The target is the dual-action ribosomal maturation protein DarP from an unclassified gammaproteobacterium.

Target sequence: MLDPVNEQPEKPSKTRRKKDMIALQKLGETLVNLPKSQLAKIPVPDELLEAVTVARSLKDHEAKRRQFQYIGKIMREIDPEPIKAALRKIESNSEANTVQFHQAEQWREKLIANGDDALQELLGIYPQLDRQSMRQLIRKAQYDRAHTKNSGAATMLFRCVRELLDN

Starting nanobody, numbered sequentially along the chain: QVQLVESGGGLVQAGGSLRLSCVVSGSIFLFYQIGWYRQAPGKQRELVAAINSFGNTEYVDSVKGRFTISKDNAKKTVYLQMNSLKPEDTADYFCNLESILNPGESVWGQGTQVTVSS

Backbone model:
């Protein structure tokens, strides 16, 4: 009477295993798509790293698809949690870097536009900054903007503010 | 908080084309997959096409060669271009965003109806 129409050949534990295997394969594929600098931060076991490296070099679509399946197989034989933890750290750092980048841009523009008033405001937040050095950069960046020049002062001002935000 | 809004559905004759849009609002994960799913009356919801944060795509066999998934990161929008539509493609189409790191943590849109007349 209440027999599942589609479930007799595919039991619930089988369906759960398939979903888990797909998730592990997608996690492994993420490793293939990372920049090398990010991949280096992830504790990838040797066998998996070798498989990922091969996948990154493949151009043929069918060969790459088969390599992704092989990576998925390796992923099922290891503990994925250290890899997930490293990826979460990359995700968190990316969000923080984006916020600090925009804050540094906003401060640079405010300092160029408002000069000493903006510098006084920044000093209120970071009293240890070098006021004389910062004022000289601001004046140089203001001069550059007024004369359509690029001495690099605006770039240096951004870097100085970025370093303050990192503390 | 993430929200998904689908649009672009409607009535079209067999052989015609439609383009569905899924606009994503809010902060999204760095490692994600966005998929288009469809559900005909009395049927289970099925994956149609998916695209991940790196631009890699996948399709169910029944739509390969006819449908194309793509994304525009600047507009935070995922598209499903549907060509050579058949009456069998008639369904509600839903957009889904899923985290790669936390499978099962997903967000669904409200759906958009596609009707293909013969």
């Amino acid at each position: 009477m209440l027999d599942p129409v589609n479930e007799q050949p595919e039991k619930p534990s089988k369906t759960r295993r398939k979903k888990d295997m797909i998730a592990l394969q997608k996690l492994g594929e993420t490793l293939v798509n990372l920049p090398k600098s990010q991949l280096a931060k992830i504790p990838v076991p040797d066998e998996l790293l070798e498989a990922v490296t091969v996948a990154r070099s493949l151009k043929d679509h069918e060969a790459k698809r088969r390599q992704f399946q092989y990576i998925g197989k390796i992923m099922r034989e290891i503990d994925p949690e250290p890899i997930k933890a490293a990826l979460r750290k990359i995700e968190s750092n990316s969000e923080a870097n984006t916020v600090q980048f925009h804050q540094a841009e906003q401060w640079r523009e405010k300092l160029i536009a408002n000069g000493d008033d903006a510098l006084q405001e920044l000093l209120g937040i970071y009293p240890q900054l070098d006021r004389q050095s910062m004022r000289q950069l601001i004046r140089k960046a203001q001069y550059d903007r007024a004369h359509t020049k690029n001495s690099g002062a605006a770039t240096m001002l951004f870097r100085c503010v970025r370093e303050l935000l990192d503390n | 908080q993430v929200q998904l809004v689908e649009s672009g559905g409607g009535l079209v004759q067999a052989g015609g084309s439609l383009r569905l849009s899924c606009v994503v609002s809010g902060s999204i994960f760095l490692f994600y997959q966005i998929g288009w799913y469809r559900q005909a009356p009395g049927k289970q919801r099925e994956l149609v096409a998916a695209i991940n944060s790196f631009g890699n795509t996948e399709y169910v066999d029944s739509v390969k060669g006819r449908f194309t998934i793509s994304k525009d990161n600047a507009k935070k929008t995922v598209y499903l271009q549907m060509n050579s539509l058949k009456p069998e493609d008639t369904a509600d189409y839903f957009c889904n965003l899923e985290s790669i790191l936390n499978p099962g943590e997903s967000v669904w849109g409200q759906g958009t109806q596609v009707t293909v007349s013969s």

All structures and binding outcomes here come from computed predictions of the interface, and none is measured.

## Round 1: position 105

Were the binder to take on Glu105→Asp, the predicted result would be essentially no change in binding. Neither acidic side chain makes a steady contact with the target from this CDR3 position, so shortening it probably matters little. The starting design remains the current lead.

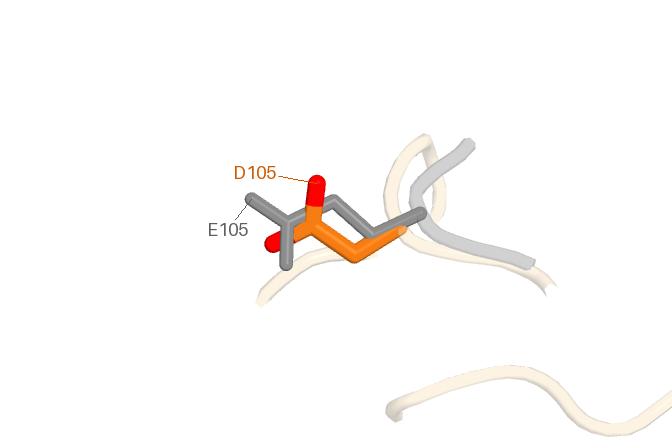
Glu105→Asp, with the old side chain in gray and the new in orange; target residues, blue in close-ups, are too distant to appear. Dashes in these pictures mark polar contacts in a single prediction; the text counts only contacts that most of the models share.

## Round 2: position 100

Modeling suggests that, upon Ile100→Tyr, the binder loses affinity for the target. Both side chains pack against target Lys26 from CDR3, but the pose shifts with tyrosine. The larger ring may fit poorly in this setting, although the contacts do not explain the loss. Ile100 stays.

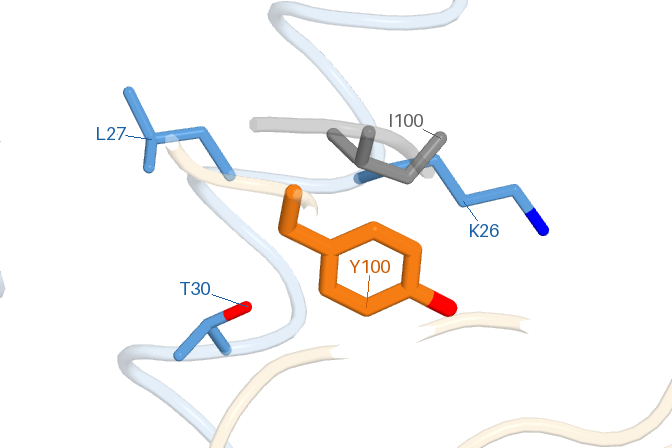
Ile100→Tyr with target Lys26, Leu27 and Thr30.

## Round 3: position 58

The interaction made by the Glu58→Asp variant is predicted to keep about the strength of the current lead. Glu58 in CDR2 forms a salt bridge with target Lys26, whereas the shorter aspartate has no steady partner in a shifted pose. The bridge therefore seems dispensable, but the substitution is not adopted.

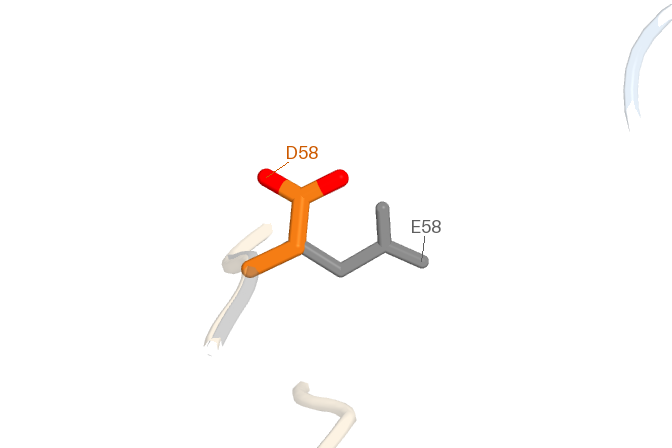
Glu58→Asp, with the old binder laid onto the new pose and no target residue near enough to draw.

## Round 4: positions 31 and 103

For the binder carrying Phe31→Ile + Pro103→Asp, the computed association is strongly disfavored relative to the current lead. Phe31 in CDR1 lies against target Thr30, Leu34, Leu87, Ile90 and Glu91, and its backbone hydrogen-bonds to Glu91. Pro103 in CDR3 touches target Ala23.

The variant cannot be placed reliably. A smaller side chain on the hydrophobic patch and a charge beside alanine could each hurt, and their effects cannot be separated. Both are discarded.

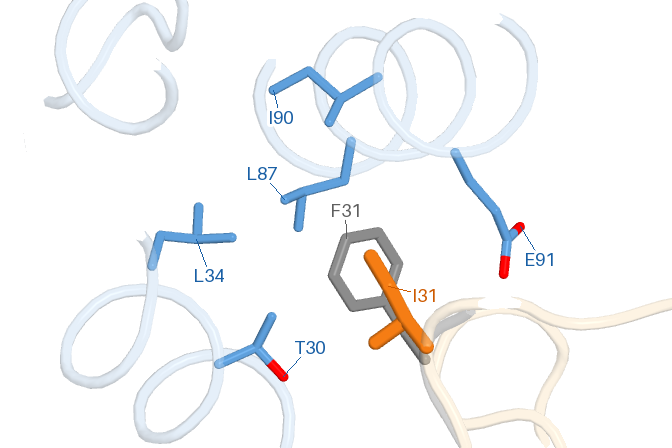
Phe31→Ile with target Thr30, Leu34, Leu87, Ile90 and Glu91.

## Round 5: positions 33 and 58

With Gln33→Lys + Glu58→Asp, the expected result is a loss of binding. Gln33 in CDR1 packs against and hydrogen-bonds to target Lys26, the salt-bridge partner of Glu58. The variant's binding geometry is uncertain. Since Asp58 alone is tolerated, the likelier cause is Lys33, which would bring a second positive charge beside the target lysine. The current lead stands.

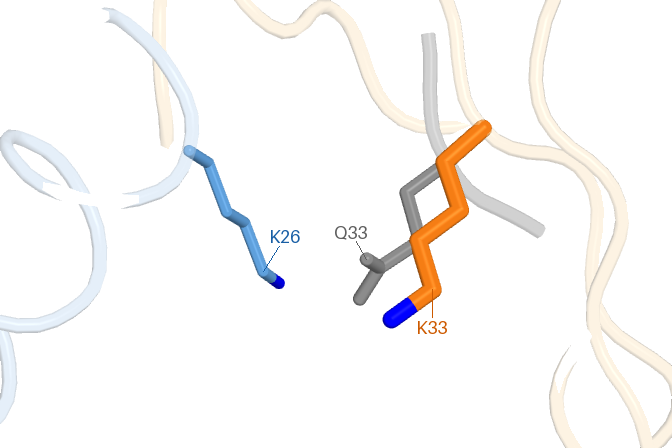
Gln33→Lys with target Lys26.

## Round 6: position 31

Modeling indicates that Phe31→Leu lowers the binder's affinity. No dependable pose emerges, so the leucine's contacts are unknown. Leucine is hydrophobic but smaller than phenylalanine, which suggests that the patch around target Leu34 and Leu87 needs the broad, flat ring. Phe31 is retained.

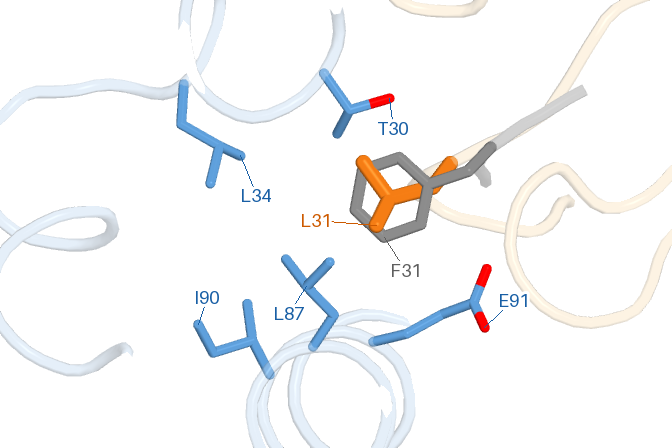
Phe31→Leu with target Thr30, Leu34, Leu87, Ile90 and Glu91.

## Round 7: position 29

The interaction made by the Phe29→Pro variant is predicted to gain strength over the current lead. Both residues only graze target Glu91, so direct contacts do not account for the gain. Proline restricts the backbone and may steady CDR1 just ahead of binder Leu30 and Phe31, which do engage the target. This variant becomes the current lead.

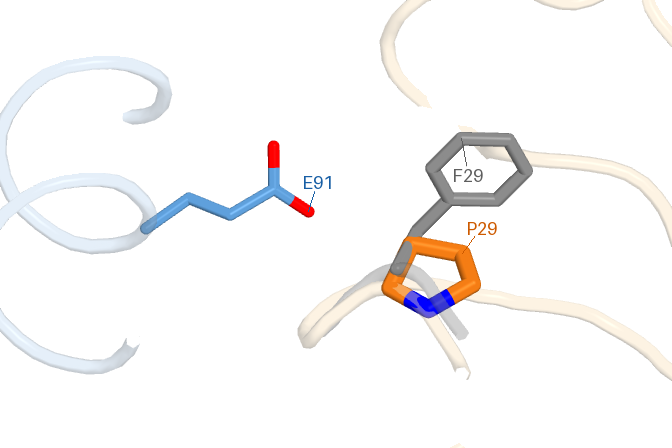
Phe29→Pro with target Glu91.

## Round 8: positions 54 and 101

For the binder carrying Phe54→Tyr + Leu101→His, the modeled association is heavily disfavored. In the starting design, Phe54 in CDR2 rests on target Thr30 and Asn33, and Leu101 in CDR3 on target Leu87 and Arg88. The variant has no well-defined pose. Both substitutions add polarity to nonpolar side chains used for packing, so either could be responsible. Neither is kept.

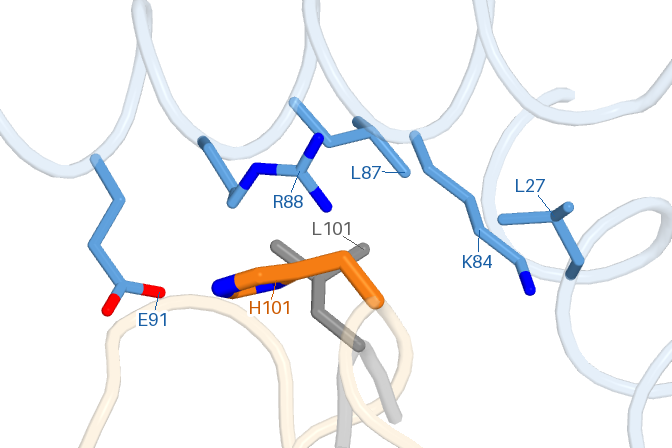
Leu101→His with target Leu27, Lys84, Leu87, Arg88 and Glu91.

## Round 9: positions 98 and 100

Were the binder to take on Glu98→Phe + Ile100→Tyr, the predicted result would be improved binding. Glu98 in CDR3 has no steady contact, whereas Phe98 packs against target Lys19, Ile22 and Ala23. Tyr100 covers target Lys26 and Leu27, as Ile100 does in the current lead. As the pose shifts, binder Leu30 reaches target Ser94, and binder Leu101 gains packing on target Leu27 and a backbone hydrogen bond to Arg88.

Tyr100 alone is unfavorable in the starting design, so the new hydrophobic contact at 98 is the more plausible source of the gain, though the two may cooperate. Both enter the current lead.

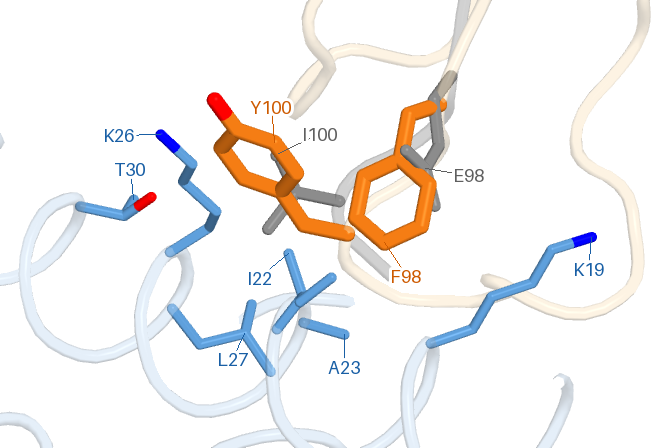
Glu98→Phe + Ile100→Tyr with target Lys19, Ile22, Ala23, Lys26, Leu27 and Thr30.

## Round 10: position 33

Modeling suggests that, upon Gln33→Trp, the binder loses much of its affinity. Tryptophan packs against target Lys26 but gives up the glutamine's hydrogen bond, and the pose moves. Binder Tyr100 gains packing on target Ala23 and a hydrogen bond to Thr30. However, binder Leu30 leaves target Ser94, and Pro103 leaves target Lys19 and Ala23. The position appears to suit a modest, neutral hydrogen-bond acceptor, and Gln33 stays.

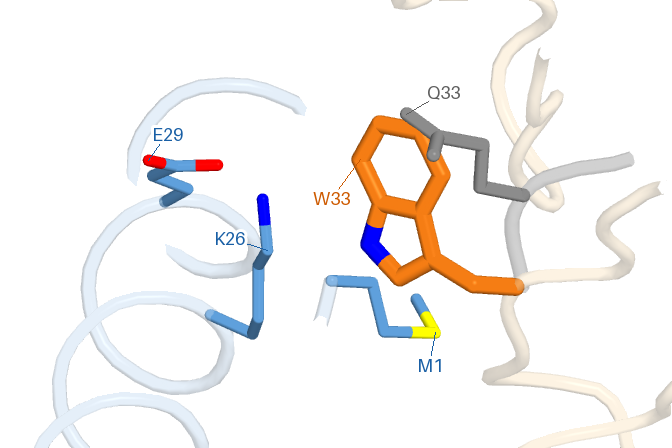
Gln33→Trp with target Met1, Lys26 and Glu29.

## Round 11: positions 100 and 104

The interaction made by the Tyr100→Ser + Gly104→Ala variant is computed to be far weaker than that of the current lead. Ser100 still touches target Lys26 and Leu27, but offers much less surface than a ring. Ala104 lacks the glycine's marginal contact with target Arg16, and binder Leu30 loses target Ser94. Thinner packing, a more constrained CDR3 or both may be the cause. The pair is dropped.

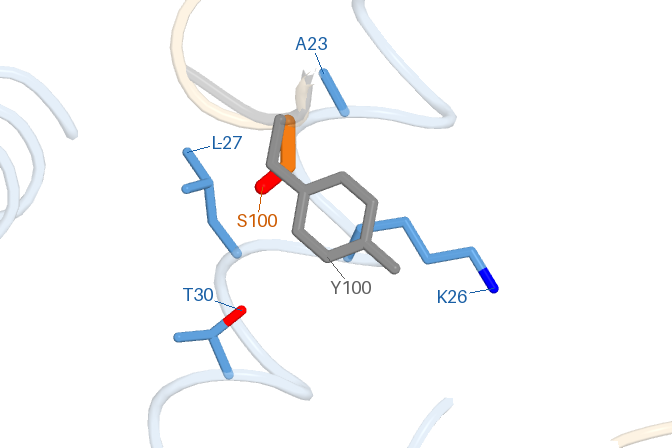
Tyr100→Ser with target Ala23, Lys26, Leu27 and Thr30.

## Round 12: positions 30 and 54

For the binder carrying Leu30→Arg + Phe54→Tyr, the predicted association is disfavored relative to the current lead. Arg30 preserves the packing and backbone hydrogen bond with target Glu91, but loses the leucine's contacts with Ile90 and Ser94 and forms no salt bridge. Tyr54 retains target Asn33 while losing Thr30 and Leu34. The hydrogen bond from binder Gln33 to target Lys26 also disappears. Reduced packing at either site could explain the result, and the current lead is unchanged.

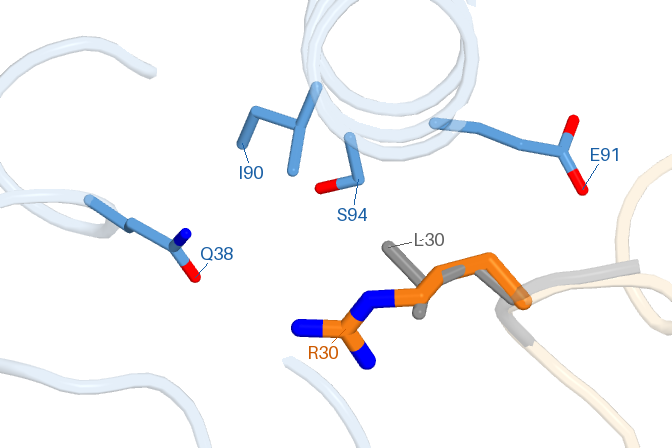
Leu30→Arg with target Gln38, Ile90, Glu91 and Ser94.

## Round 13: position 98

With Phe98→Gln, the expected result is a large loss of binding. Glutamine holds none of the ring's contacts with target Lys19, Ile22 and Ala23. In the shifted pose, binder Tyr100 and Leu101 both lose target Leu27, and Leu30 loses target Ser94. This single substitution supports the view that Phe98 anchors the wider interface, and the phenylalanine is kept.

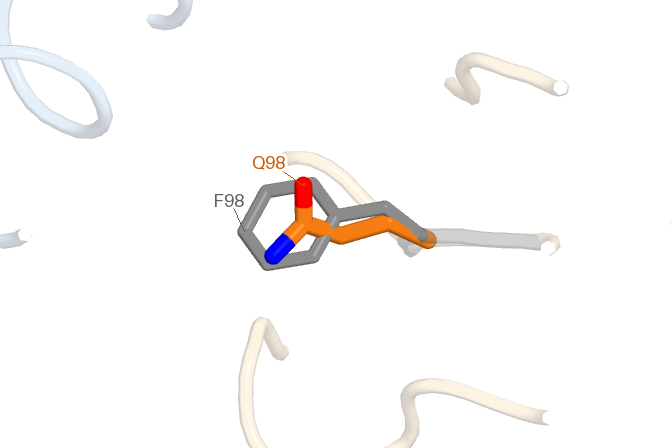
Phe98→Gln, with the old binder laid onto the new pose and no target residue close enough to show.

## Round 14: positions 31 and 104

Modeling suggests that Phe31→Ile + Gly104→Tyr sharply reduces affinity. In the current lead, Phe31 covers target Thr30, Leu34 and Leu87, while Gly104 only brushes target Arg16. As with the earlier replacements of Phe31, no reliable pose is found. Loss of the ring is a likely contributor, although a bulky residue at 104 may also interfere. Neither substitution is carried forward.

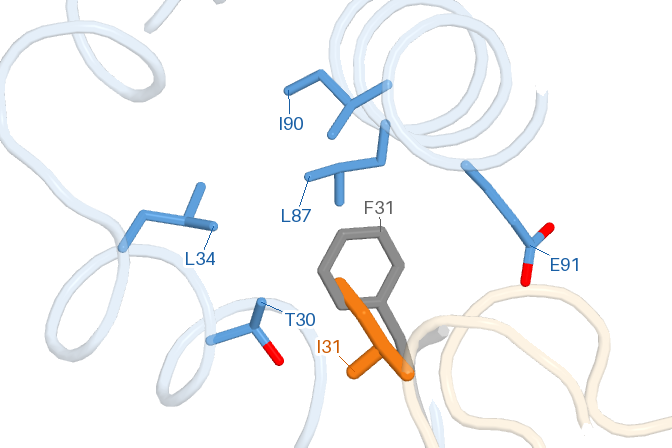
Phe31→Ile, with the variant laid onto the earlier design's pose, beside target Thr30, Leu34, Leu87, Ile90 and Glu91.

## Round 15: positions 56 and 104

The interaction made by the Asn56→Asp + Gly104→Leu variant is predicted to lose strength against the current lead. Position 56 in CDR2 stays at the fringe of target Asn33. Leu104 adds packing on target Arg16, but the pose shifts, separating binder Leu30 from target Ser94 and binder Phe54 from target Leu34. The new contact apparently fails to offset these losses, which cannot be assigned to either substitution. Both are discarded.

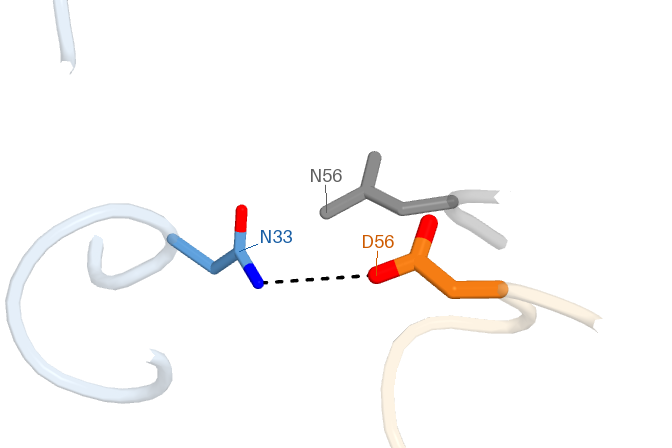
Asn56→Asp with target Asn33.

## What the predictions favor

The best design is the round 9 variant, carrying Phe29→Pro + Glu98→Phe + Ile100→Tyr. It has a confidently modeled interface and is predicted to bind far better than the starting nanobody.

Final sequence: QVQLVESGGGLVQAGGSLRLSCVVSGSIPLFYQIGWYRQAPGKQRELVAAINSFGNTEYVDSVKGRFTISKDNAKKTVYLQMNSLKPEDTADYFCNLFSYLNPGESVWGQGTQVTVSS

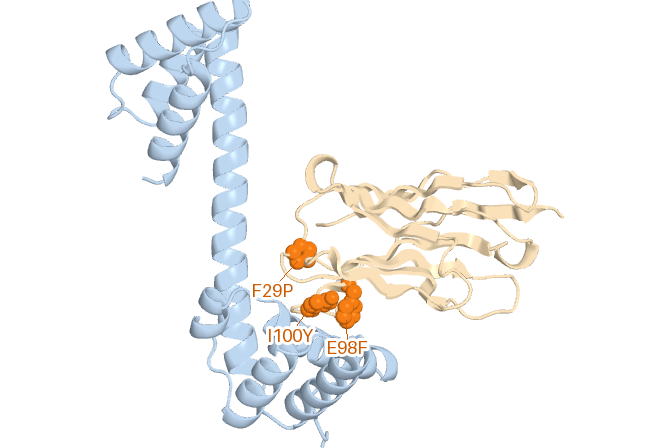
The final complex, with the target in pale blue, the binder in pale orange and the side chains that differ from the start as orange spheres.

The predictions favor broad, nonpolar packing across this helical surface. The clearest preferences are for binder Phe31 on target Thr30, Leu34 and Leu87, and Phe98 on target Lys19, Ile22 and Ala23. Binder Gln33 supplies a neutral hydrogen-bond partner for target Lys26. Proline is favored at binder position 29, perhaps for loop shape, while Tyr100, on target Lys26 and Leu27, is favored only in a design that also has Phe98.

Further packing comes from binder Leu30 on target Ile90, Glu91 and Ser94; Phe54 on Thr30, Asn33 and Leu34; Leu101 on Leu27, Lys84, Leu87 and Arg88; and Pro103 on Lys19 and Ala23. Leu30 and Leu101 also make backbone hydrogen bonds to target Glu91 and Arg88, respectively. Keeping these four residues nonpolar appears preferable, though each is varied only alongside another substitution. Binder positions 58 and 105 tolerate aspartate without a predicted gain.

The predictions argue against smaller aliphatic residues at binder position 31, a polar residue at 98, and bulk or positive charge at 33. Less certainly, they also disfavor serine at 100 and replacing Gly104.